Q: What is the target, and what are the two starting sequences?

A: The target is a tail assembly chaperone from Micrococcaceae, possibly one domain of it.
Target sequence: MADAIKVTDSTKIPAGAKKPQDRKKKVVVEDGYRVLELRGVELRIREELFDDFELLDELSYVDENPGYSGRLLRRMVGQLKYNELIEKIRDEETGRVSIEAGAQLLADLLEAATPN
Starting binder, a minibinder: MSLKEEVEELLKRAKKLVKKLEKKAEKSSKASYRDRIYIAFLGLVVEYIENKIEKGEISEETLENFPEYLRKLIRIFSKFV

Predicted complex (target, then binder):
Amino acid sequence: MADAIKVTDSTKIPAGAKKPQDRKKKVVVEDGYRVLELRGVELRIREELFDDFELLDELSYVDENPGYSGRLLRRMVGQLKYNELIEKIRDEETGRVSIEAGAQLLADLLEAATPN
Amino acid sequence: MSLKEEVEELLKRAKKLVKKLEKKAEKSSKASYRDRIYIAFLGLVVEYIENKIEKGEISEETLENFPEYLRKLIRIFSKFV
């Protein structure tokens, strides 16, 4: 017998419509891919990566070598989408992408891939 | 202990590890992107495997591989607690 915990919040917004979305976009799983958006780029990530020994080994190197974040990003999203994402984080003044910016992008990606 | 029970126990251990890593990260001022990466990845692995088991959409062969993978993952990330 599966009784859901009922939320008795009967508060309705007087306008009756949901506010414009300030919620994060939801992760959708289709045909073994997680489909998500990061910085305006639509990404498809194979779910099999989350039980991949080689990915696990490579990810463990981020502790000592944050520059590996670029390699990991390319493995997860592919070269074309990686190129698109990199341009979104390029510093306009220097024309460069810092190691820290790349590592934070990897963190952003993994967090965005987490279901709601 | 059955294979499914072993995987579920290892998942429970991985979830506890996530909690420890989260608490460790809250105390540290220096390793924000590394902590975020490891915590998020660990969570994704746990959620993925749990969903596969819940849906019953895994082969026996695939299920047989999860314990070794989870033990390696736990071993690797326990170093950062």
């Amino acid at each position: 017998m599966a009784d859901a915990i009922k939320v008795t919040d009967s508060t309705k917004i007087p306008a009756g419509a949901k506010k414009p979305q300030d919620r994060k976009k939801k992760v959708v799983v289709e045909d073994g891919y997680r489909v998500l958006e990061l910085r305006g780029v639509e990404l498809r990530i194979r779910e099999e990566l989350f039980d991949d020994f080689e990915l696990l080994d490579e990810l463990s190197y981020v502790d000592e070598n944050p520059g590996y974040s670029g390699r990991l990003l390319r493995r997860m999203v592919g070269q074309l989408k990686y190129n698109e994402l990199i341009e979104k984080i390029r510093d306009e003044e220097t024309g460069r992408v810092s190691i820290e910016a790349g590592a934070q992008l990897l963190a952003d990606l993994l967090e965005a891939a987490t279901p709601n | 202990m059955s294979l499914k029970e072993e995987v579920e126990e290892l998942l429970k251990r991985a979830k506890k590890l996530v909690k420890k890593l989260e608490k460790k990260a809250e105390k540290s001022s220096k390793a924000s992107y590394r902590d975020r990466i490891y915590i998020a990845f660990l969570g994704l692995v746990v959620e993925y495997i749990e969903n596969k088991i819940e849906k019953g959409e895994i082969s026996e062969e695939t299920l047989e591989n999860f314990p070794e993978y989870l033990r390696k993952l736990i071993r690797i990330f326990s170093k950062f607690v």
Nothing here was measured in a lab: the structures are computed, and each effect is called from how a structure prediction model scores the interface.

Q: The first round makes two substitutions, histidine in place of Arg36 and phenylalanine in place of Glu68. What do the old residues do?

A: Arg36, in the binder's second helix, lies against the target's Ala107 and Glu111 and forms salt bridges with its Asp108 and Glu111. Glu68, in the third helix, rests on the target's Phe53. The double variant ranks far worse, and the model can't place it reliably, so there are no new contacts to read. Histidine is shorter than arginine and carries less positive charge, which may weaken the pairing with the acidic residues, but the two changes came together and neither can be blamed alone. The template stays as it was.

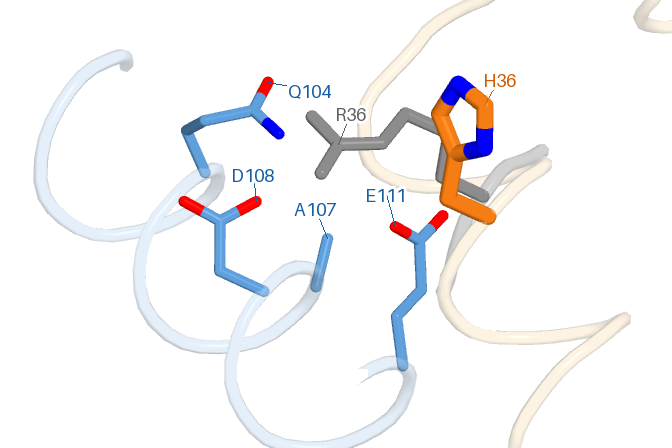
Histidine (orange) in place of Arg36 (gray), with the target's Gln104, Ala107, Asp108 and Glu111 in blue. In every panel, a dashed line is a polar contact in that particular model; the description keeps to bonds found in a majority of the models.

Q: Next comes lysine in place of Tyr69. What is the tyrosine touching?

A: A good deal. From the third helix, its side chain hydrogen-bonds to the backbone of the target's Phe50 and packs against Phe50, Asp51, Asp52, Phe53 and Leu56. With lysine there, the design ranks far worse. The lysine finds a salt bridge to the target's Asp51 and a hydrogen bond to that residue's backbone, but its contacts with Phe50, Phe53 and Leu56 are gone. Probably one charge pair doesn't repay the lost aromatic surface. The template is unchanged.

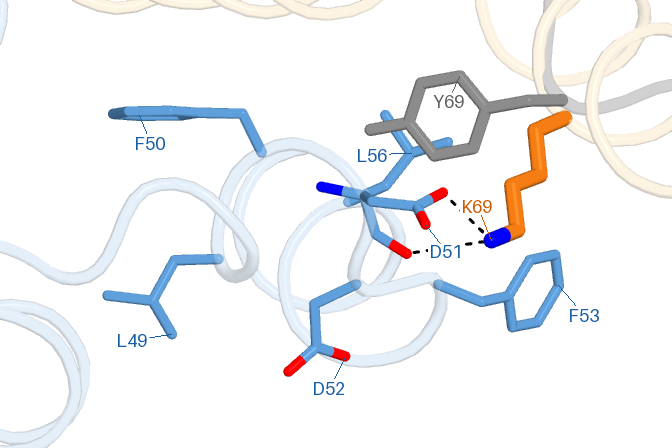
Lysine in place of Tyr69, beside the target's Leu49, Phe50, Asp51, Asp52, Phe53 and Leu56.

Q: The third round puts phenylalanine in place of Arg36 and glutamate in place of Phe80. What is at stake?

A: Arg36 has the salt bridges to the target's Asp108 and Glu111 already described. Phe80, near the end of the third helix, packs on the target's Asp63. This pair ranks far worse, again without a pose worth trusting. Phenylalanine can't pair with acids, and glutamate would bring negative charge towards Asp63; either could hurt, and the round can't separate them. The template holds.

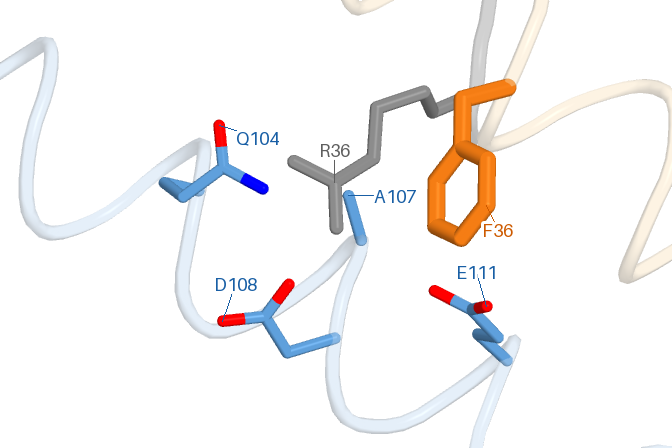
Phenylalanine in place of Arg36, with the target's Gln104, Ala107, Asp108 and Glu111.

Q: Now isoleucine in place of Arg34, together with valine in place of Ala40. Where do those sit?

A: Both are in the second helix. Arg34 packs on the target's Asp63 and forms a salt bridge with it, while Ala40 nestles against Leu110 and Glu111. The double substitution ranks worse, though not drastically so. Isoleucine reaches the target's Val62 and Asp63 without the salt bridge, and valine keeps both of alanine's contacts. Nearby, Tyr33 gains a hydrogen bond to the target's Gln104 but leaves Pro66, and Phe41 loses touch with Phe50. The lost charge pair may contribute, but the bulkier residue at 40 can't be ruled out. Neither change is kept.

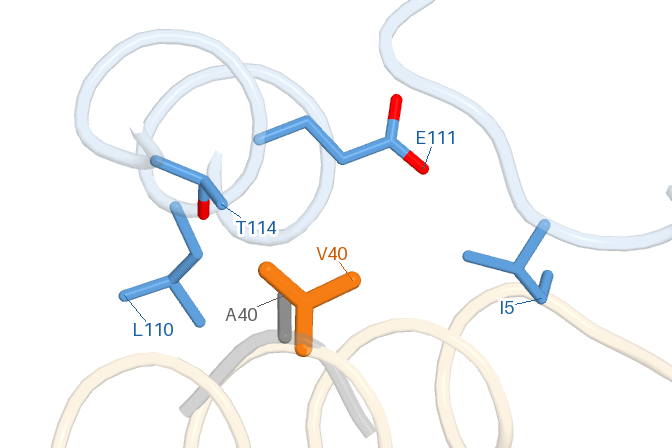
Valine in place of Ala40, near the target's Ile5, Leu110, Glu111 and Thr114.

Q: This round changes position 36 by itself: glutamine in place of Arg36. How does it fare?

A: The arginine's partners are still the target's Ala107, Asp108 and Glu111. Glutamine ranks far worse. It makes a hydrogen bond to the target's Gln104 and still packs on Ala107, but both salt bridges vanish. Here no second substitution clouds the result: a neutral side chain, even a polar one, seems a poor substitute for positive charge beside two acids. Arg36 stays in the template.

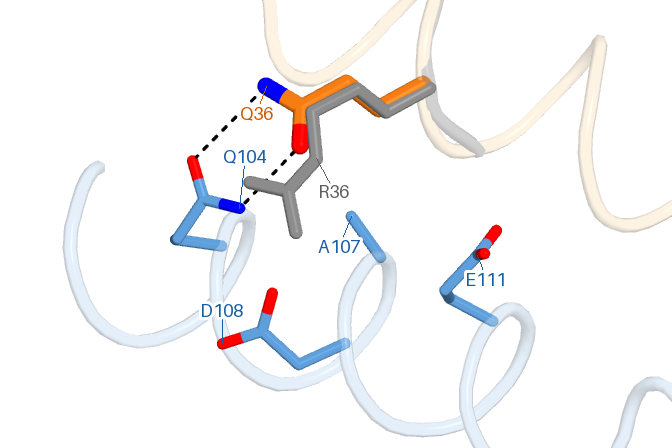
Glutamine in place of Arg36, with the target's Gln104, Ala107, Asp108 and Glu111.

Q: What about asparagine in place of Phe41 with arginine in place of Tyr48?

A: Phe41 sits midway along the second helix, against the target's Phe50, Leu56 and Leu59. Tyr48, further along, packs on Glu47, Phe50 and Asp51. The pair ranks far worse, and its predicted placement is too uncertain to interpret. Two aromatic rings leave a greasy area around Phe50 at once, a plausible cause, though the share of each is unknown. The template doesn't move.

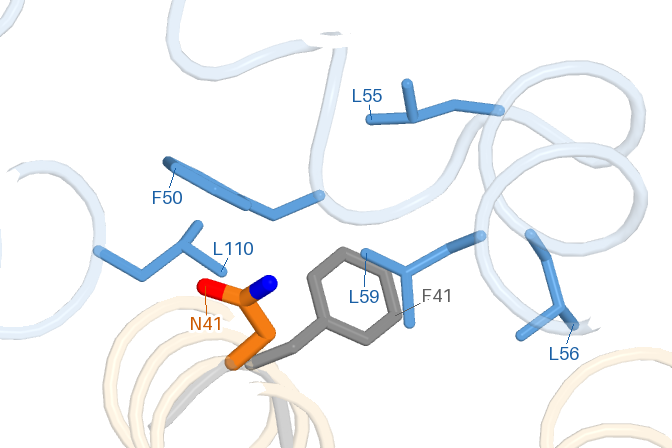
Asparagine in place of Phe41, laid onto the earlier design's pose, with the target's Phe50, Leu55, Leu56, Leu59 and Leu110.

Q: And serine in place of Ile37?

A: Ile37 faces the target from the second helix, surrounded by Leu59, Leu106, Ala107 and Leu110. Serine ranks far worse, and the model no longer offers a dependable pose. Since this is a single substitution, the drop belongs to it. A small polar group likely leaves that hydrophobic pocket poorly filled. Ile37 remains.

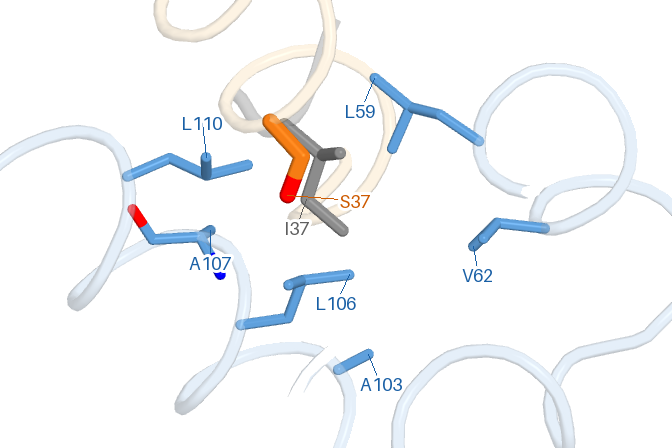
Serine in place of Ile37, among the target's Leu59, Val62, Ala103, Leu106, Ala107 and Leu110.

Q: Next, lysine in place of Ile76. What does that isoleucine contribute?

A: Only packing on the target's Leu56, from the third helix. The lysine version ranks about the same. Its side chain forms a salt bridge with the target's Asp57 and packs on Ser60, while the binder's Ile37 and Tyr38 each pick up Val62. The new charge pair may offset the lost greasy contact. With no gain, the substitution isn't carried forward.

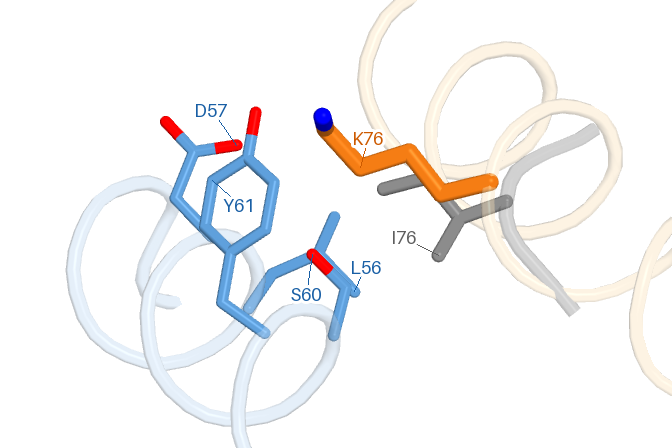
Lysine in place of Ile76, near the target's Leu56, Asp57, Ser60 and Tyr61.

Q: Now tyrosine in place of Phe80, at the spot that packs on the target's Asp63. What changes?

A: This one ranks better, and Tyr80 joins the template. Its listed contact is the same, packing on Asp63, and the binder's Tyr69 even loses its packing on Phe50 and Asp52. So the contacts don't explain the gain. One possibility is that tyrosine's polar hydroxyl suits a charged neighbour better than a plain ring does.

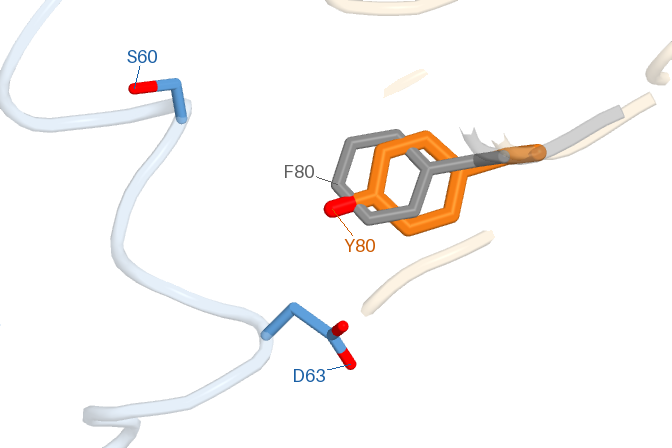
Tyrosine in place of Phe80, with the target's Ser60 and Asp63.

Q: With Tyr80 in the template, arginine now goes in place of Tyr69. Does a different positive residue behave differently from lysine?

A: In this template Tyr69 hydrogen-bonds to the backbone of the target's Phe50 and packs on Asp51, Phe53 and Leu56. Arginine ranks far worse, just as lysine did. It too settles on Asp51, with a salt bridge and a backbone hydrogen bond, and gives up Phe53 and Leu56. The likely lesson is the same: charge doesn't replace the ring here. Tyr69 stays.

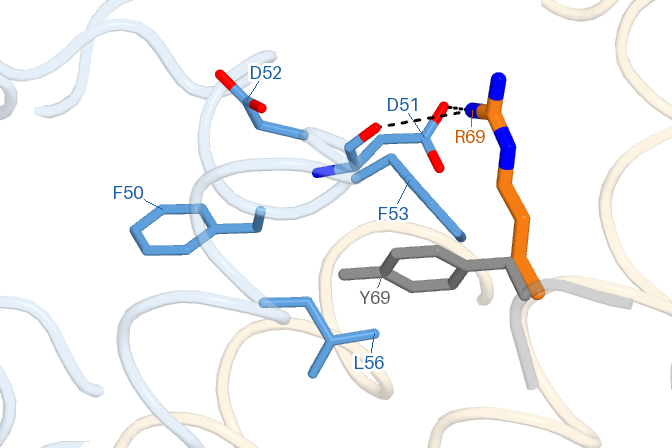
Arginine in place of Tyr69, with the target's Phe50, Asp51, Asp52, Phe53 and Leu56.

Q: This round pairs glutamine in place of Arg34 with isoleucine in place of Phe41. What are they leaving behind?

A: Arg34 gives up its salt bridge with the target's Asp63, and Phe41 its packing on Phe50, Leu56 and Leu59. The double variant ranks far worse, with no placement firm enough to describe. Isoleucine is still hydrophobic but lacks the aromatic ring, and glutamine lacks the charge. Either loss might matter, and the round doesn't say which. The template is kept.

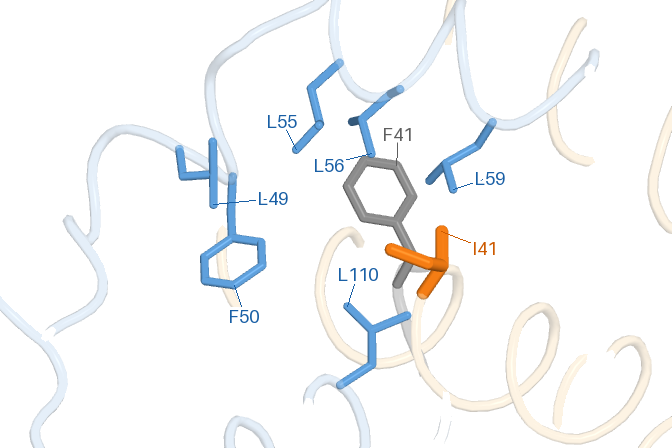
Isoleucine in place of Phe41, with the target's Leu49, Phe50, Leu55, Leu56, Leu59 and Leu110.

Q: Arginine in place of Asn51 and alanine in place of Leu73 come next. What were those residues doing?

A: Very little. Asn51, near the end of the second helix, has no lasting contact with the target, and Leu73, in the third, only grazes Leu56. Together the substitutions rank better, and both enter the template. Arg51 forms a salt bridge with the target's Glu47 and packs on Val29, though it also lies near the like-charged Arg34. Ala73 packs on Leu56, and the binder's Phe41 shifts from Leu56 towards Leu55 and Leu110. The new salt bridge is a reasonable explanation, but the alanine may share the credit.

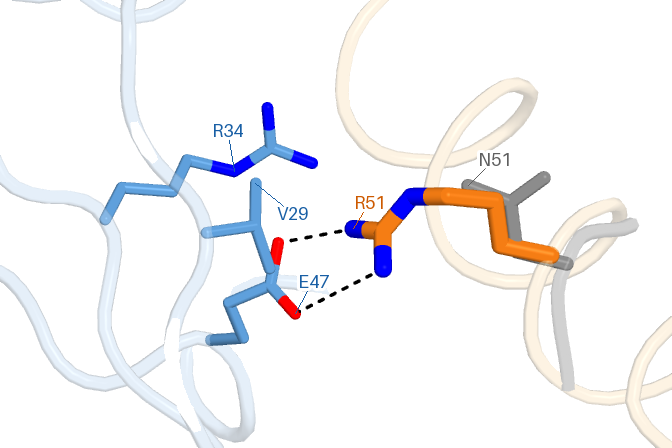
Arginine in place of Asn51, near the target's Val29, Arg34 and Glu47.

Q: The template now has Arg51, Ala73 and Tyr80. What of threonine in place of Tyr33 with arginine in place of Phe66?

A: Tyr33, early in the second helix, packs on the target's Pro66, Glu100, Ala103 and Gln104; Phe66, in the third, packs on Asp51. The pair ranks about the same. Threonine hydrogen-bonds to Glu100 and keeps Ala103 and Gln104, though not Pro66. Arginine stays on Asp51 and adds a salt bridge. New polar contacts may balance the lost aromatic ones, but one change could also be masking the other. Neither is adopted.

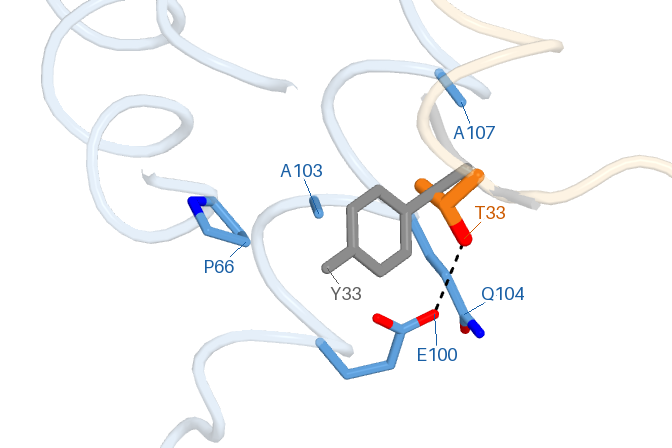
Threonine in place of Tyr33, with the target's Pro66, Glu100, Ala103, Gln104 and Ala107.

Q: Then aspartate in place of the binder's Glu47?

A: That glutamate, in the second helix, forms a salt bridge with the target's Arg34 and packs on Pro115, while lying close to the target's own Glu47, a like charge. Aspartate ranks about the same. It keeps the salt bridge and the proline contact and is no longer near the target's Glu47. The negative charge survives the shortening, which probably explains the small effect. The template keeps its glutamate.

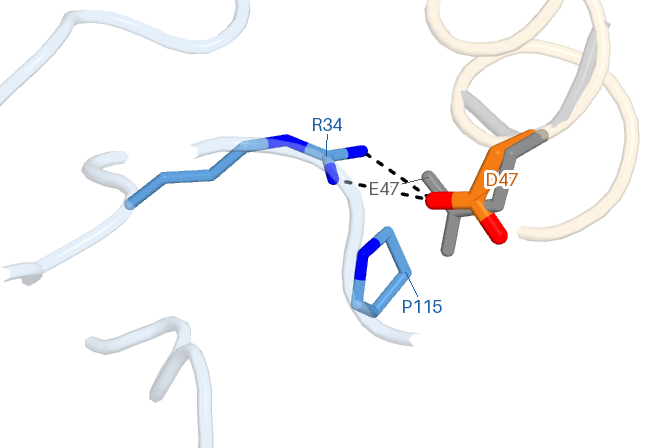
Aspartate in place of the binder's Glu47, with the target's Arg34 and Pro115.

Q: Position 34 returns alone, with leucine in place of Arg34. What happens without the salt bridge to the target's Asp63?

A: The design ranks about the same. Leucine packs on the target's Val62 and Asp63, so greasy contact with the valine may make up for the missing charge pair. That also means the salt bridge isn't essential in this template. Arg34 is retained for want of any improvement.

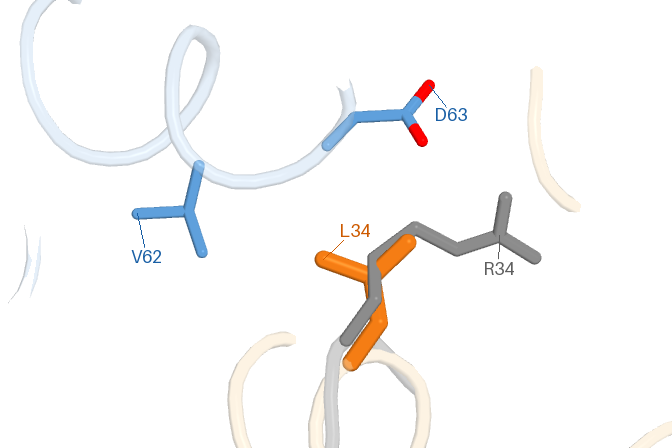
Leucine in place of Arg34, with the target's Val62 and Asp63.

Q: What about alanine in place of Lys72?

A: Lys72, in the third helix, packs on the target's Phe53 and Leu56 and has a salt bridge with Asp57. Removing all that ranks about the same. Alanine hardly reaches Leu56, Glu68 leaves Phe53, and Tyr69 loses its hydrogen bond to Phe50's backbone, while Phe41 gains Leu56. That one gain hardly seems to match the losses, so the contacts don't account for the steady ranking. The lysine stays.

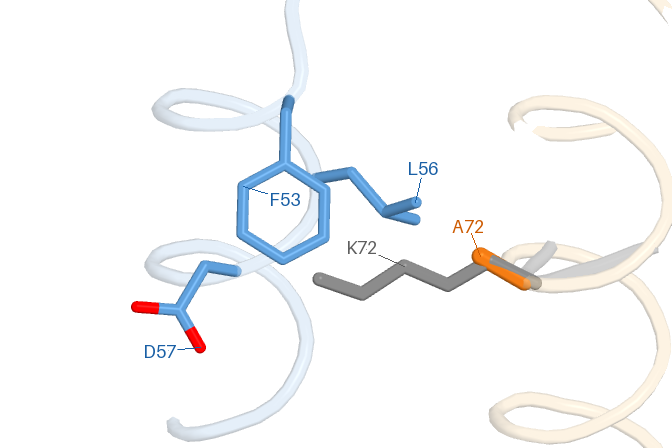
Alanine in place of Lys72, near the target's Phe53, Leu56 and Asp57.

Q: And lysine in place of Glu68, which packs on the target's Phe53?

A: It also ranks about the same. Lysine holds no lasting contact with the target, and Tyr33 lets go of Glu100. The modest part Glu68 plays, a single packing contact, probably explains why reversing its charge matters so little. The template is unchanged.

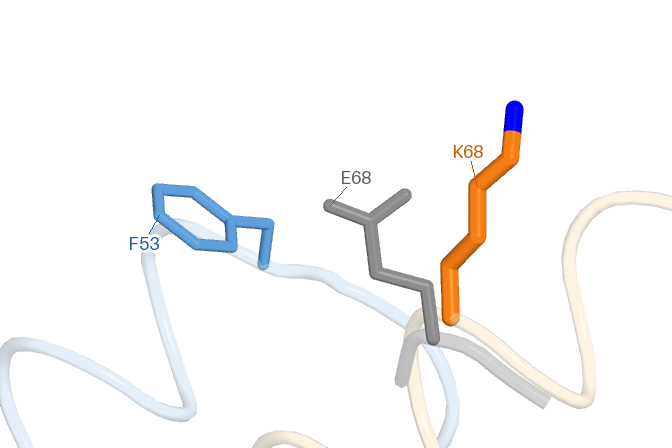
Lysine in place of Glu68, beside the target's Phe53.

Q: Now lysine in place of Arg36 together with tryptophan in place of Phe41. What do these two hold at this point?

A: Arg36 still packs on Ala107 and Glu111 and pairs with Asp108 and Glu111. Phe41 now packs on Phe50, Leu55, Leu59 and Leu110. The double substitution ranks far worse. Tryptophan keeps all four of those contacts and adds Leu49, yet lysine only packs on Glu111, with neither salt bridge. The lost pairing is a likely factor, but the larger ring can't be cleared. Neither is carried forward.

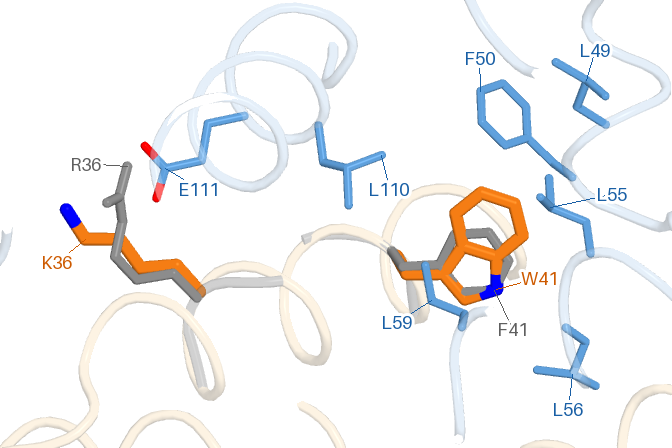
Lysine in place of Arg36 and tryptophan in place of Phe41, with the target's Leu49, Phe50, Leu55, Leu56, Leu59, Leu110 and Glu111.

Q: Which design stands at the end?

A: The best is the template with Arg51, Ala73 and Tyr80, which ranks better than the start. In its final model, Tyr80 also hydrogen-bonds to the target's Asp63.
Final binder: MSLKEEVEELLKRAKKLVKKLEKKAEKSSKASYRDRIYIAFLGLVVEYIERKIEKGEISEETLENFPEYLRKAIRIFSKYV

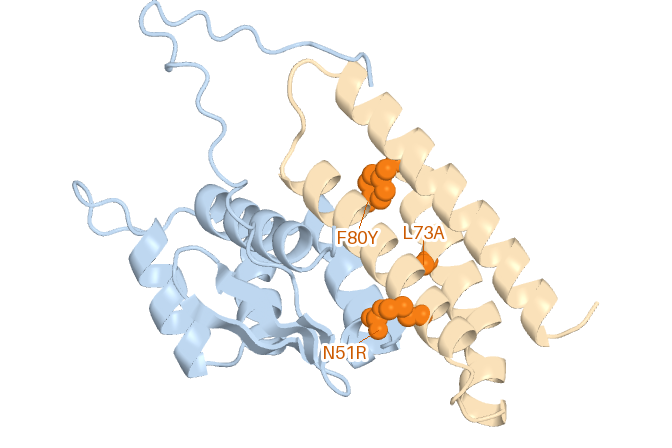
The whole final complex, target pale blue and binder pale orange, with Arg51, Ala73 and Tyr80 as orange spheres.

Q: So what does this target want from a binder?

A: The predictions favor a hydrophobic and aromatic core with well-placed charges around it. Position 37 needs a greasy side chain for the pocket formed by Leu59, Leu106, Ala107 and Leu110; serine fails there. Position 69 wants tyrosine against Phe50, Phe53 and Leu56, and neither lysine nor arginine replaces it. Position 36 calls for arginine facing Asp108 and Glu111: glutamine alone is costly, and histidine, phenylalanine and lysine all did badly, though in company. Phenylalanine at 41 looks worth keeping, but every test of it came with a second change, so that advice is tentative, as it is for Tyr48.

At the edges, tyrosine is favored over phenylalanine at 80, beside Asp63. Arginine at 51, facing the target's Glu47, came with alanine at 73, so they are best kept together. A negative residue suits position 47, opposite the target's Arg34. Positions 34, 68, 72 and 76 tolerate at least one quite different side chain, leaving room to adjust other properties, and 33 and 66 tolerated a joint change. Above all, the predictions warn against trading buried greasy contacts for polar ones, or giving up the arginine that faces the target's acids.